# Fitting a three-helix minibinder to a MarR regulator

The target was a MarR-family DNA-binding transcriptional regulator from Selenomonas, possibly a single domain of it.

Target sequence: MEAQVSPSLSQQFVEIMVLLHNNFGRQTQVPLPLNQFGVLCVLMDTQGLTITDISRQLNISKQQMTNIIDKLVSAGYVSKEPDPVDRRRLVITISRKGKKLLEEHMEQFRQRFESHAQNLTRDERQELATILRRYYELINKMFA

Starting design: SKEKSSTYLVMYAYYLASEAQKKYLKKGNKEKAELIFFAKLAVMALVGAPVEIVQEFIKSLKKFLKELEK

Predicted structure:
């Protein structure tokens, strides 16, 4: 009798995650072969990483990573450049084309969200934006 | 720096789980698909987390998925 009146924080959290999964997560398609996509994701927010570093972060063998990187270089999504600290080493950097691919993919996700947000008034959309920003701050605090 | 977060890395982790789950759903293996569903919920909880936390989760997730293949 008591529990169904006020859902707990953890119950509300799970319900929101399931709602988002059902309405957004299930409909998203990967724009590249998964391992190639993963390399771009690791590189997106860096100044460049060695093949060893990328292999370690993605838990992919160095031999397999070399093949993945060569395909990405050939497609123009990454480049091999000398490490500015130790020029005997090569670092892999994401290209403008690679960044654009990730940004366009995120934009497709954002556009799908925006189409659903049309069901909200302007004031409600503003309120939701504030809630999401606060949620992001609190989640960071929770996992600190 | 651990203050840095990456939505792209979380998105990769989510897709990693989703692609594996699709294989089990296609085979009708609901039990394994359900285990992966809970991993996907865990990934969604990592939005905004430091990159290092998400990277450790990706390593664990890949190990978990590899064990499910047995």
């Amino acid at each position: 009798m008591e529990a169904q009146v006020s859902p707990s924080l953890s119950q509300q959290f799970v319900e929101i995650m399931v709602l988002l999964h059902n309405n957004f997560g299930r409909q998203t398609q990967v724009p590249l072969p998964l391992n190639q996509f993963g390399v771009l994701c690791v590189l997106m927010d860096t100044q460049g990483l060695t093949i060893t570093d990328i292999s370690r972060q993605l838990n992919i063998s160095k031999q397999q990573m070399t093949n993945i990187i060569d395909k990405l270089v050939s497609a123009g999504y990454v480049s091999k450049e000398p490490d500015p600290v130790d020029r005997r080493r090569l670092v892999i950097t994401i290209s403008r084309k690679g960044k654009k691919l990730l940004e366009e993919h995120m934009e497709q996700f954002r556009q799908r969200f925006e189409s659903h947000a049309q069901n909200l008034t302007r004031d409600e959309r503003q309120e939701l934006a504030t809630i999401l920003r606060r949620y992001y701050e609190l989640i960071n605090k929770m996992f600190a | 720096s651990k203050e840095k977060s990456s939505t792209y890395l979380v998105m990769y982790a989510y897709y990693l789980a989703s692609e594996a789950q699709k294989k089990y759903l296609k085979k009708g293996n609901k039990e394994k698909a359900e285990l992966i569903f809970f991993a996907k919920l865990a990934v969604m909880a990592l939005v905004g987390a430091p990159v290092e936390i998400v990277q450790e989760f990706i390593k664990s997730l890949k190990k978990f998925l590899k064990e499910l293949e047995k």

The 70-residue binder laid its first helix along a largely nonpolar surface, with Y8, M11, Y12 and Y15 against target residues including L34, F37, C41 and M106. Its second helix covered the target's M17 and H21, and its third reached Q57 and L58.

All structures and outcomes here were computed, and none has experimental backing. Each candidate was built from, and compared with, the best design so far, called the template. Edited positions always belong to the binder.

## The faces of helices 1 and 2

The first candidate combined Y to K at position 12 with M to Y at position 44. The tyrosine had rested on the target's L34, G38, C41 and L58, and the methionine on M17 and L20. Predicted binding fell sharply, and no reliable pose emerged. Either a charge in a greasy site or a rigid ring replacing a flexible chain could have been responsible.

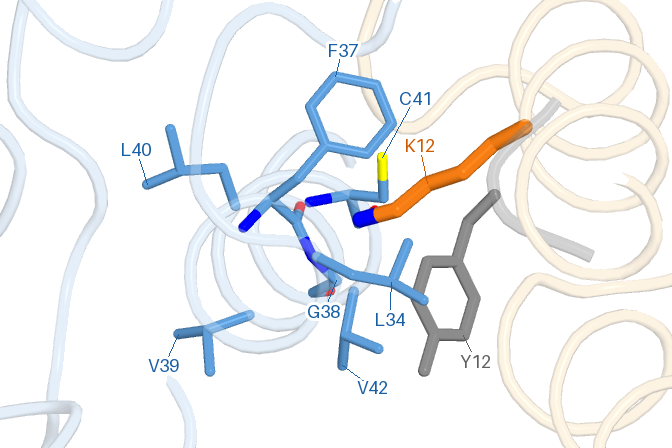
Y to K at position 12, overlaid on the template's pose near target L34, G38 and C41, with the old side chain gray, the new one orange and target residues blue. Here and below, any dashes link polar atoms that lie close in one sampled model; the text goes by what most predictions agree on, which may be fewer bonds.

Next came K to E at position 4 and Y to L at position 8. K4 had hydrogen-bonded to the backbone of target D45, while Y8 sat among C41, M44, L102 and M106. With both included, the binder was predicted to outbind the template, and it took over that role. L8 kept the tyrosine's partners, E4 lay against target M106, and the backbone of binder K2 bonded to D45. Leucine may fit that nonpolar pocket more comfortably, though neither edit was tested alone.

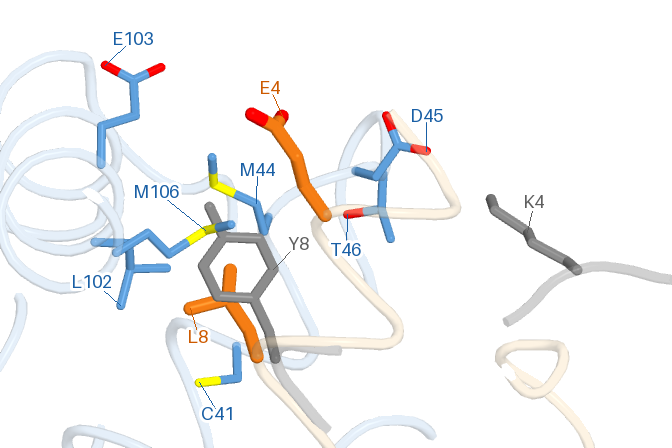
Y to L at position 8 and K to E at position 4, with target C41, M44, D45, L102 and M106.

M to I at position 44 replaced a side chain touching the target's M17, L20 and H21. It likely tied on binding, so the template stayed. Isoleucine reached the same residues, suggesting that a similarly sized hydrophobe could do the job.

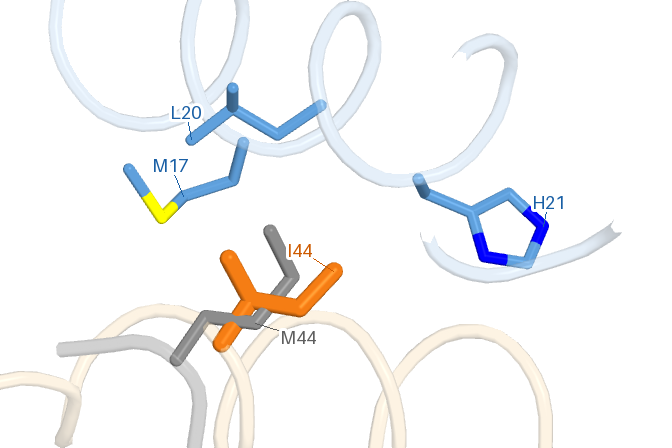
M to I at position 44, beside target M17, L20 and H21.

M to Q at position 44, over that same patch, was likely a major setback. The model could not place the binder with confidence. Glutamine is close to methionine in length, so its polar amide was the probable problem.

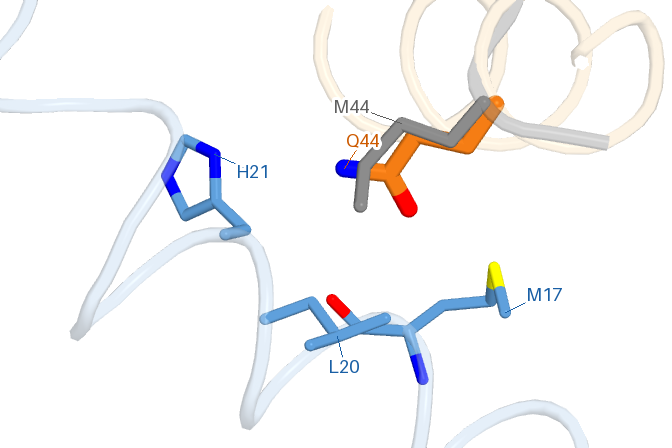
M to Q at position 44, overlaid on the template's pose near target M17, L20 and H21.

Y to W at position 12 enlarged the ring lying against the target's L34, F37, G38 and L58. Computed binding decreased. Tryptophan added a hydrogen bond to the L34 backbone but lost F37, and the binder's K2, E4 and L9 lost contacts too. The bigger ring may have nudged the helix out of place.

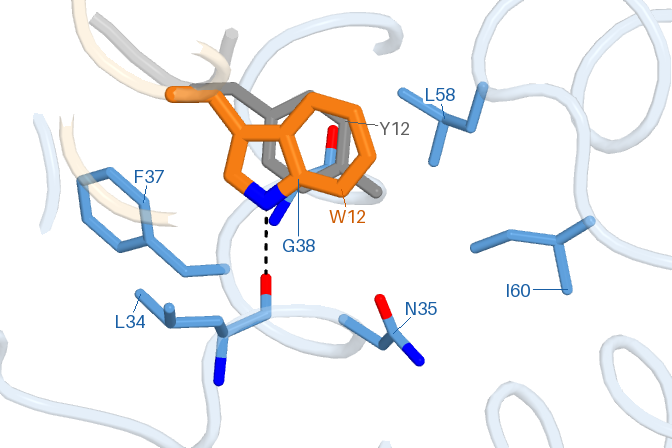
Y to W at position 12, among target L34, F37, G38 and L58.

## The rim and the neighbors of target M17

One candidate paired S to N at position 1, which had grazed target D45, with K to L at position 59, which had leaned on Q57. It was expected to track the template closely and was not kept. N1 bonded to D45 through its backbone and L59 met target N59, apparently with little net effect.

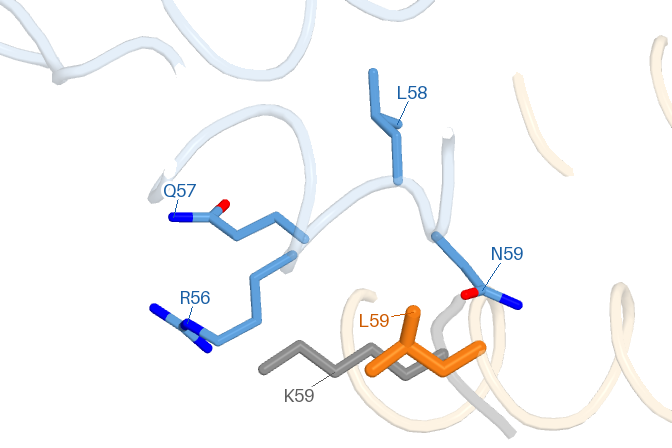
K to L at position 59, near target Q57 and N59.

Another joined Y to H at position 14 with V to W at position 47. Y14 had hydrogen-bonded to target H21 and covered G25, while V47 only brushed Y136. Against the template, the pair likely lost on binding. H14 bonded to the G25 backbone instead of H21, and W47 reached target F109. Losing the H21 bond may have mattered, but the tryptophan could also have been at fault.

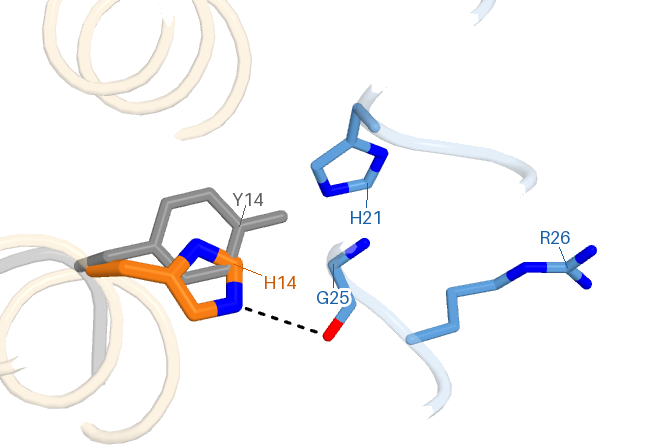
Y to H at position 14, with target H21, G25 and R26.

L to E at position 41, where leucine rested on target M17, was likely a step backward. Glutamate still touched M17, but a methionine offers little to compensate a charge partly removed from water.

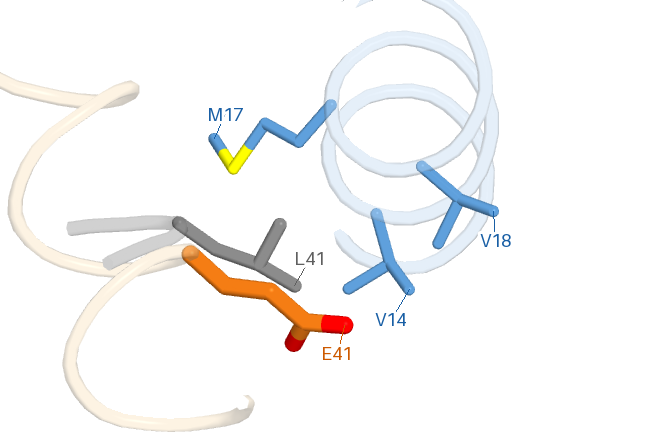
L to E at position 41, facing target V14, M17 and V18.

The next candidate carried L to M at position 8, L to A at position 9, Y to F at position 14 and L to A at position 41. The old residues had touched, respectively, the target's M44 pocket, C41, H21 and G25, and M17. Predicted binding dropped steeply, leaving no trustworthy pose. The alanines removed nonpolar bulk and phenylalanine lacked the hydroxyl for H21, so several losses may have added up.

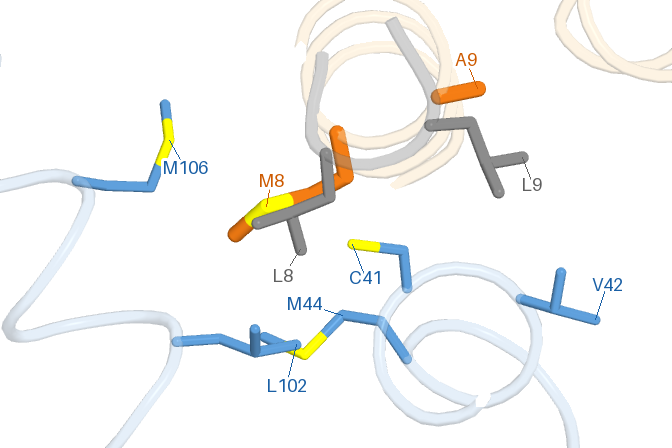
L to M at position 8 and L to A at position 9, near target C41, V42, M44, L102 and M106.

With S to V at position 1, where serine had just skimmed target D45, the binder was expected to underperform the template. Its placement became uncertain, which so faint an original contact does not explain.

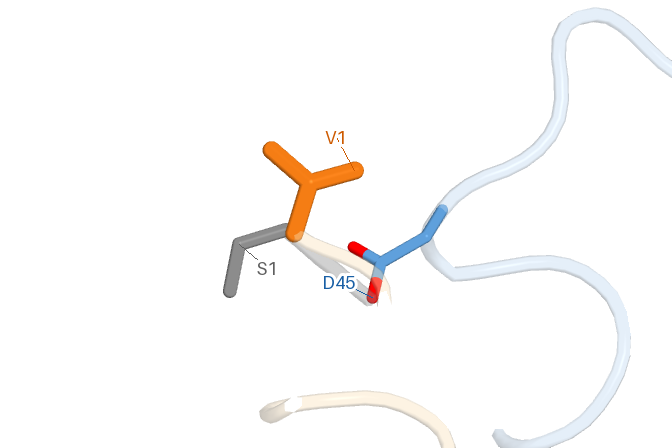
S to V at position 1, beside target D45.

L to F at position 41, again opposite target M17, likely lost to the template on binding. No dependable pose was found. Phenylalanine is hydrophobic like leucine, so its broad, rigid shape may have been the obstacle.

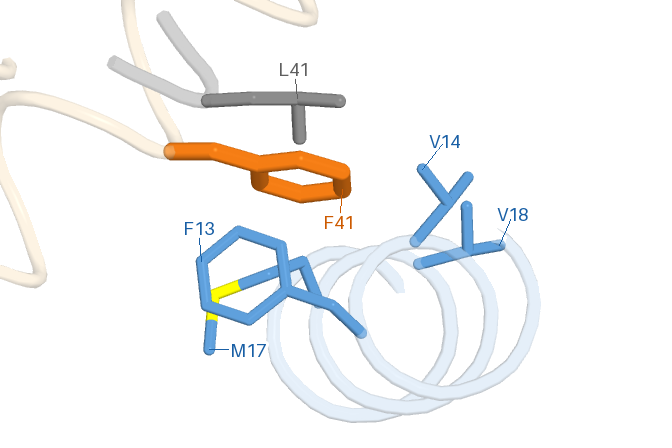
L to F at position 41, with target F13, V14, M17 and V18.

## Along helix 1

T to D at position 7 changed a residue with no consistent target contact in the template. It was likely a setback. Aspartate only grazed target M106, while binder E4 ended up near the like-charged D45 and K2 lost its bond there. Extra negative charge may have unsettled this end of the helix.

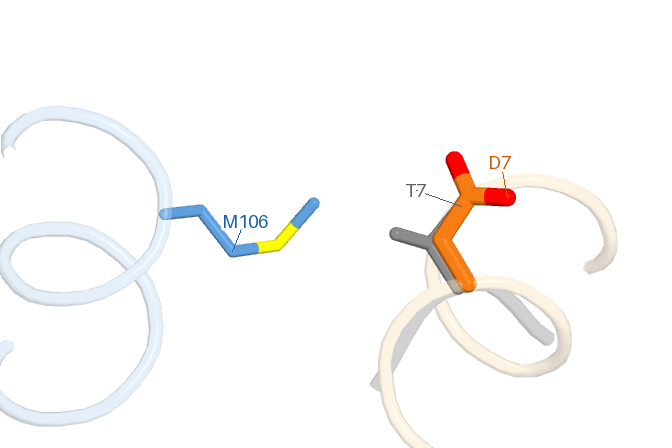
T to D at position 7, near target M106.

Then came K to R at position 2, L to M at position 8, Y to K at position 12 and Y to M at position 14. These residues had engaged, respectively, the target's D45, the M44 pocket, the L34 patch, and H21 and G25. The computed decrease in binding was large, with no credible pose. Lysine at position 12 was again a suspect, though it never appeared alone.

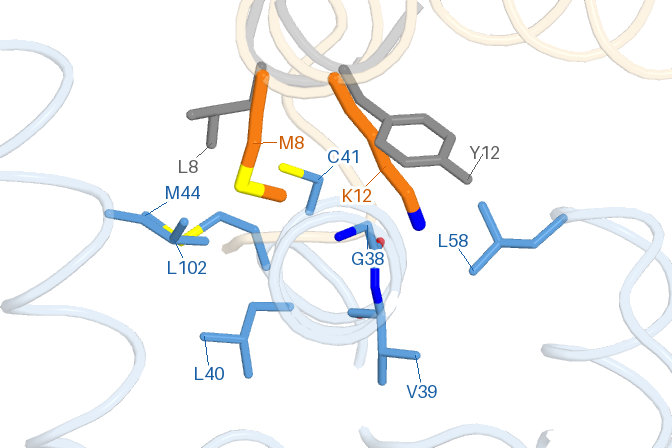
Y to K at position 12 and L to M at position 8, overlaid on the template's pose near target G38, C41, M44, L58 and L102.

Y to P at position 12 took the ring away from the target's L34, F37, G38 and L58. With it, the binder was predicted to fall far short of the template and could not be reliably positioned. Proline probably both emptied the site and disrupted the helix, since it cannot donate a backbone hydrogen bond.

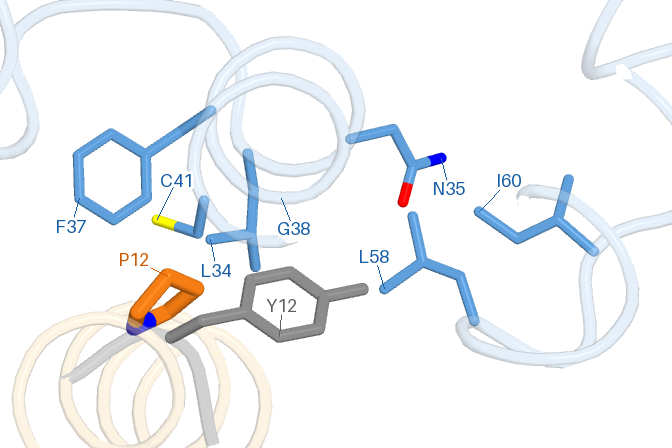
Y to P at position 12, overlaid on the template's pose near target L34, F37, G38 and L58.

## Helix 3 and the flanks

Q to L at position 55 removed a hydrogen bond to target Q57. It likely won on binding and became the template. Leucine made only light contact with target V42 and Q57, so the contacts explain little. An exposed hydrogen bond may have been worth less than leucine's preference for helices.

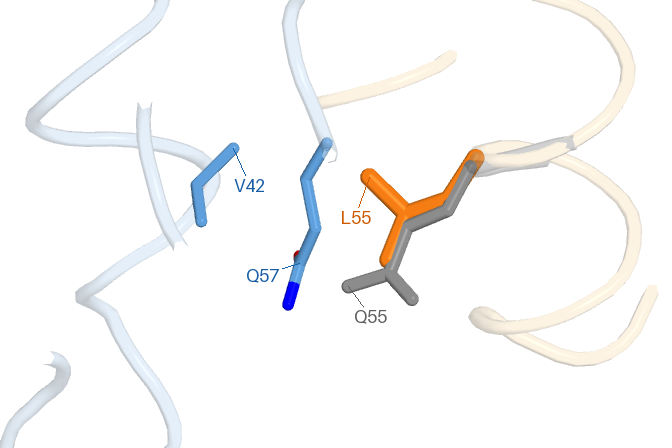
Q to L at position 55, with target V42 and Q57.

K to E at position 22 reversed the charge of a residue with no regular partner on the target. It was likely an improvement and was carried forward. Glutamate had no persistent contact either, so longer-range electrostatics is only a possible explanation.

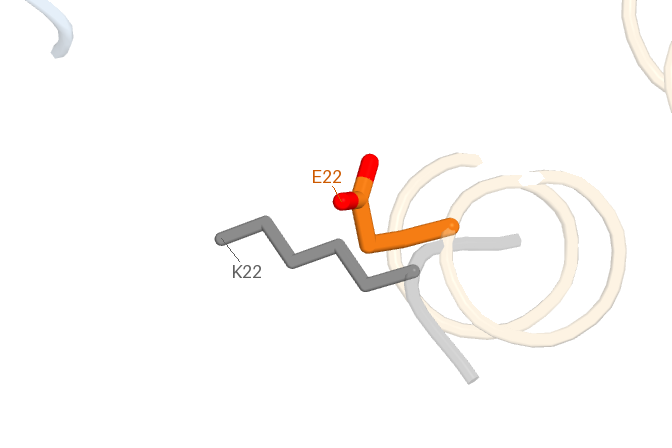
K to E at position 22, with no target residue close enough to draw.

The following candidate combined S to D at position 5, E to N at position 19, F to M at position 37 and K to I at position 62. S5 had skimmed target M44 and D45, E19 touched L34, F37 had no stable contact, and K62 lay against L58 and bonded to its backbone. Predicted binding fell heavily. N19 kept L34, M37 reached target V14 and M17, and I62 touched L58 and N59 without the bond. D5 sat against target D45, making repulsion a plausible contributor, and the binder's K2 and K59 lost their contacts.

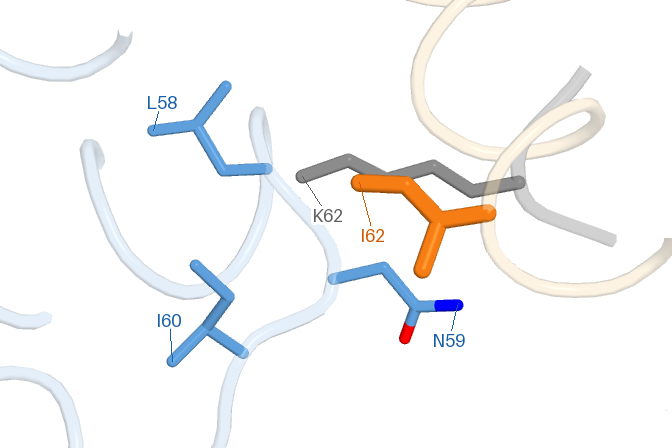
K to I at position 62, near target L58, N59 and I60.

With L to I at position 41, at the contact with target M17, the binder was expected to match the template, which stayed. Isoleucine held M17 and added target V14, seemingly an even trade between similar aliphatic side chains.

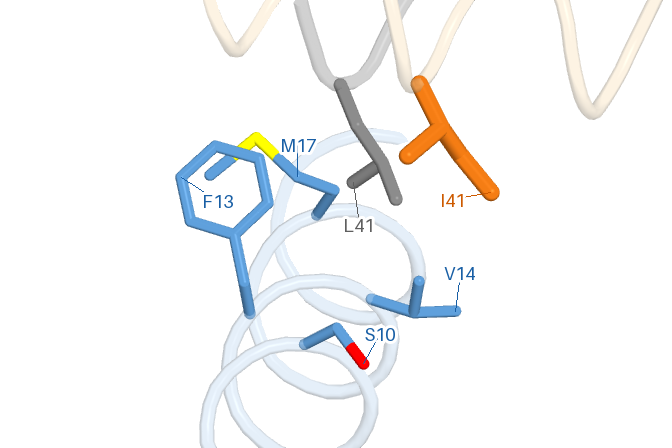
L to I at position 41, facing target F13, V14 and M17.

L to I at position 41 then returned alongside S to A at position 18, K to A at position 40 and K to V at position 62. S18 and K40 had no lasting target contacts, while L41 touched M17 and K62 held L58. The set likely won on binding and became the template. I41 kept M17, V62 moved to target N59, and neither alanine engaged the target. Binder Q21 gained a hydrogen bond to target H21, and binder F37 met V18. Since isoleucine alone had tied, the gain probably involved the other edits, perhaps through alanine stabilizing the helices.

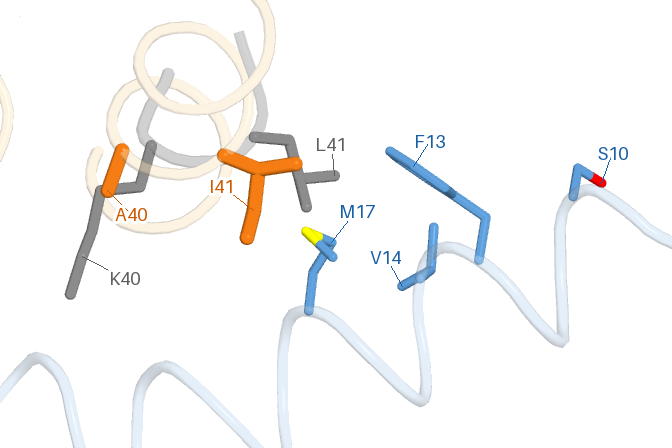
L to I at position 41 and K to A at position 40, near target F13, V14 and M17.

## What this target wants

That design was the best overall, with a confidently modelled interface and predicted binding far better than the start. It carried E4, L8, A18, E22, A40, I41, L55 and V62 as its changes.

Final design: SKEESSTLLVMYAYYLAAEAQEKYLKKGNKEKAELIFFAAIAVMALVGAPVEIVLEFIKSLVKFLKELEK

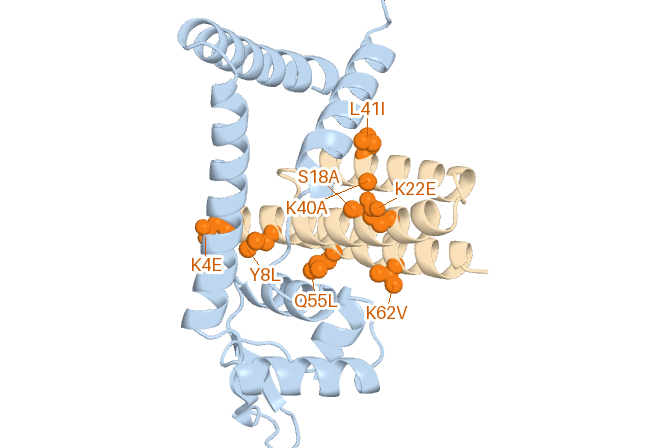
The final complex, with the target pale blue, the binder pale orange and side chains that differ from the start as orange spheres.

The predictions favor a largely nonpolar face on helix 1. That means leucine at position 8 for the target's C41, M44, L102 and M106, and tyrosine at position 12 over L34, F37, G38 and L58. Binder Y15, never edited, spanned target T28 to F37 and bonded to H105. On helix 2, they favor medium-sized hydrophobes against target M17: leucine or isoleucine at position 41, methionine or isoleucine at position 44.

Polar partners suited the edge, where binder Y14 and Q21 bonded to target H21 and, in the final model, E22 formed a salt bridge with target R26. Helix 3 accepted leucine at position 55 and, among other edits, valine at position 62.

The predictions argue against polar or charged side chains facing target M17, phenylalanine at position 41, and tryptophan or proline at position 12. More tentatively, they also discourage lysine at position 12 and aspartates near target D45.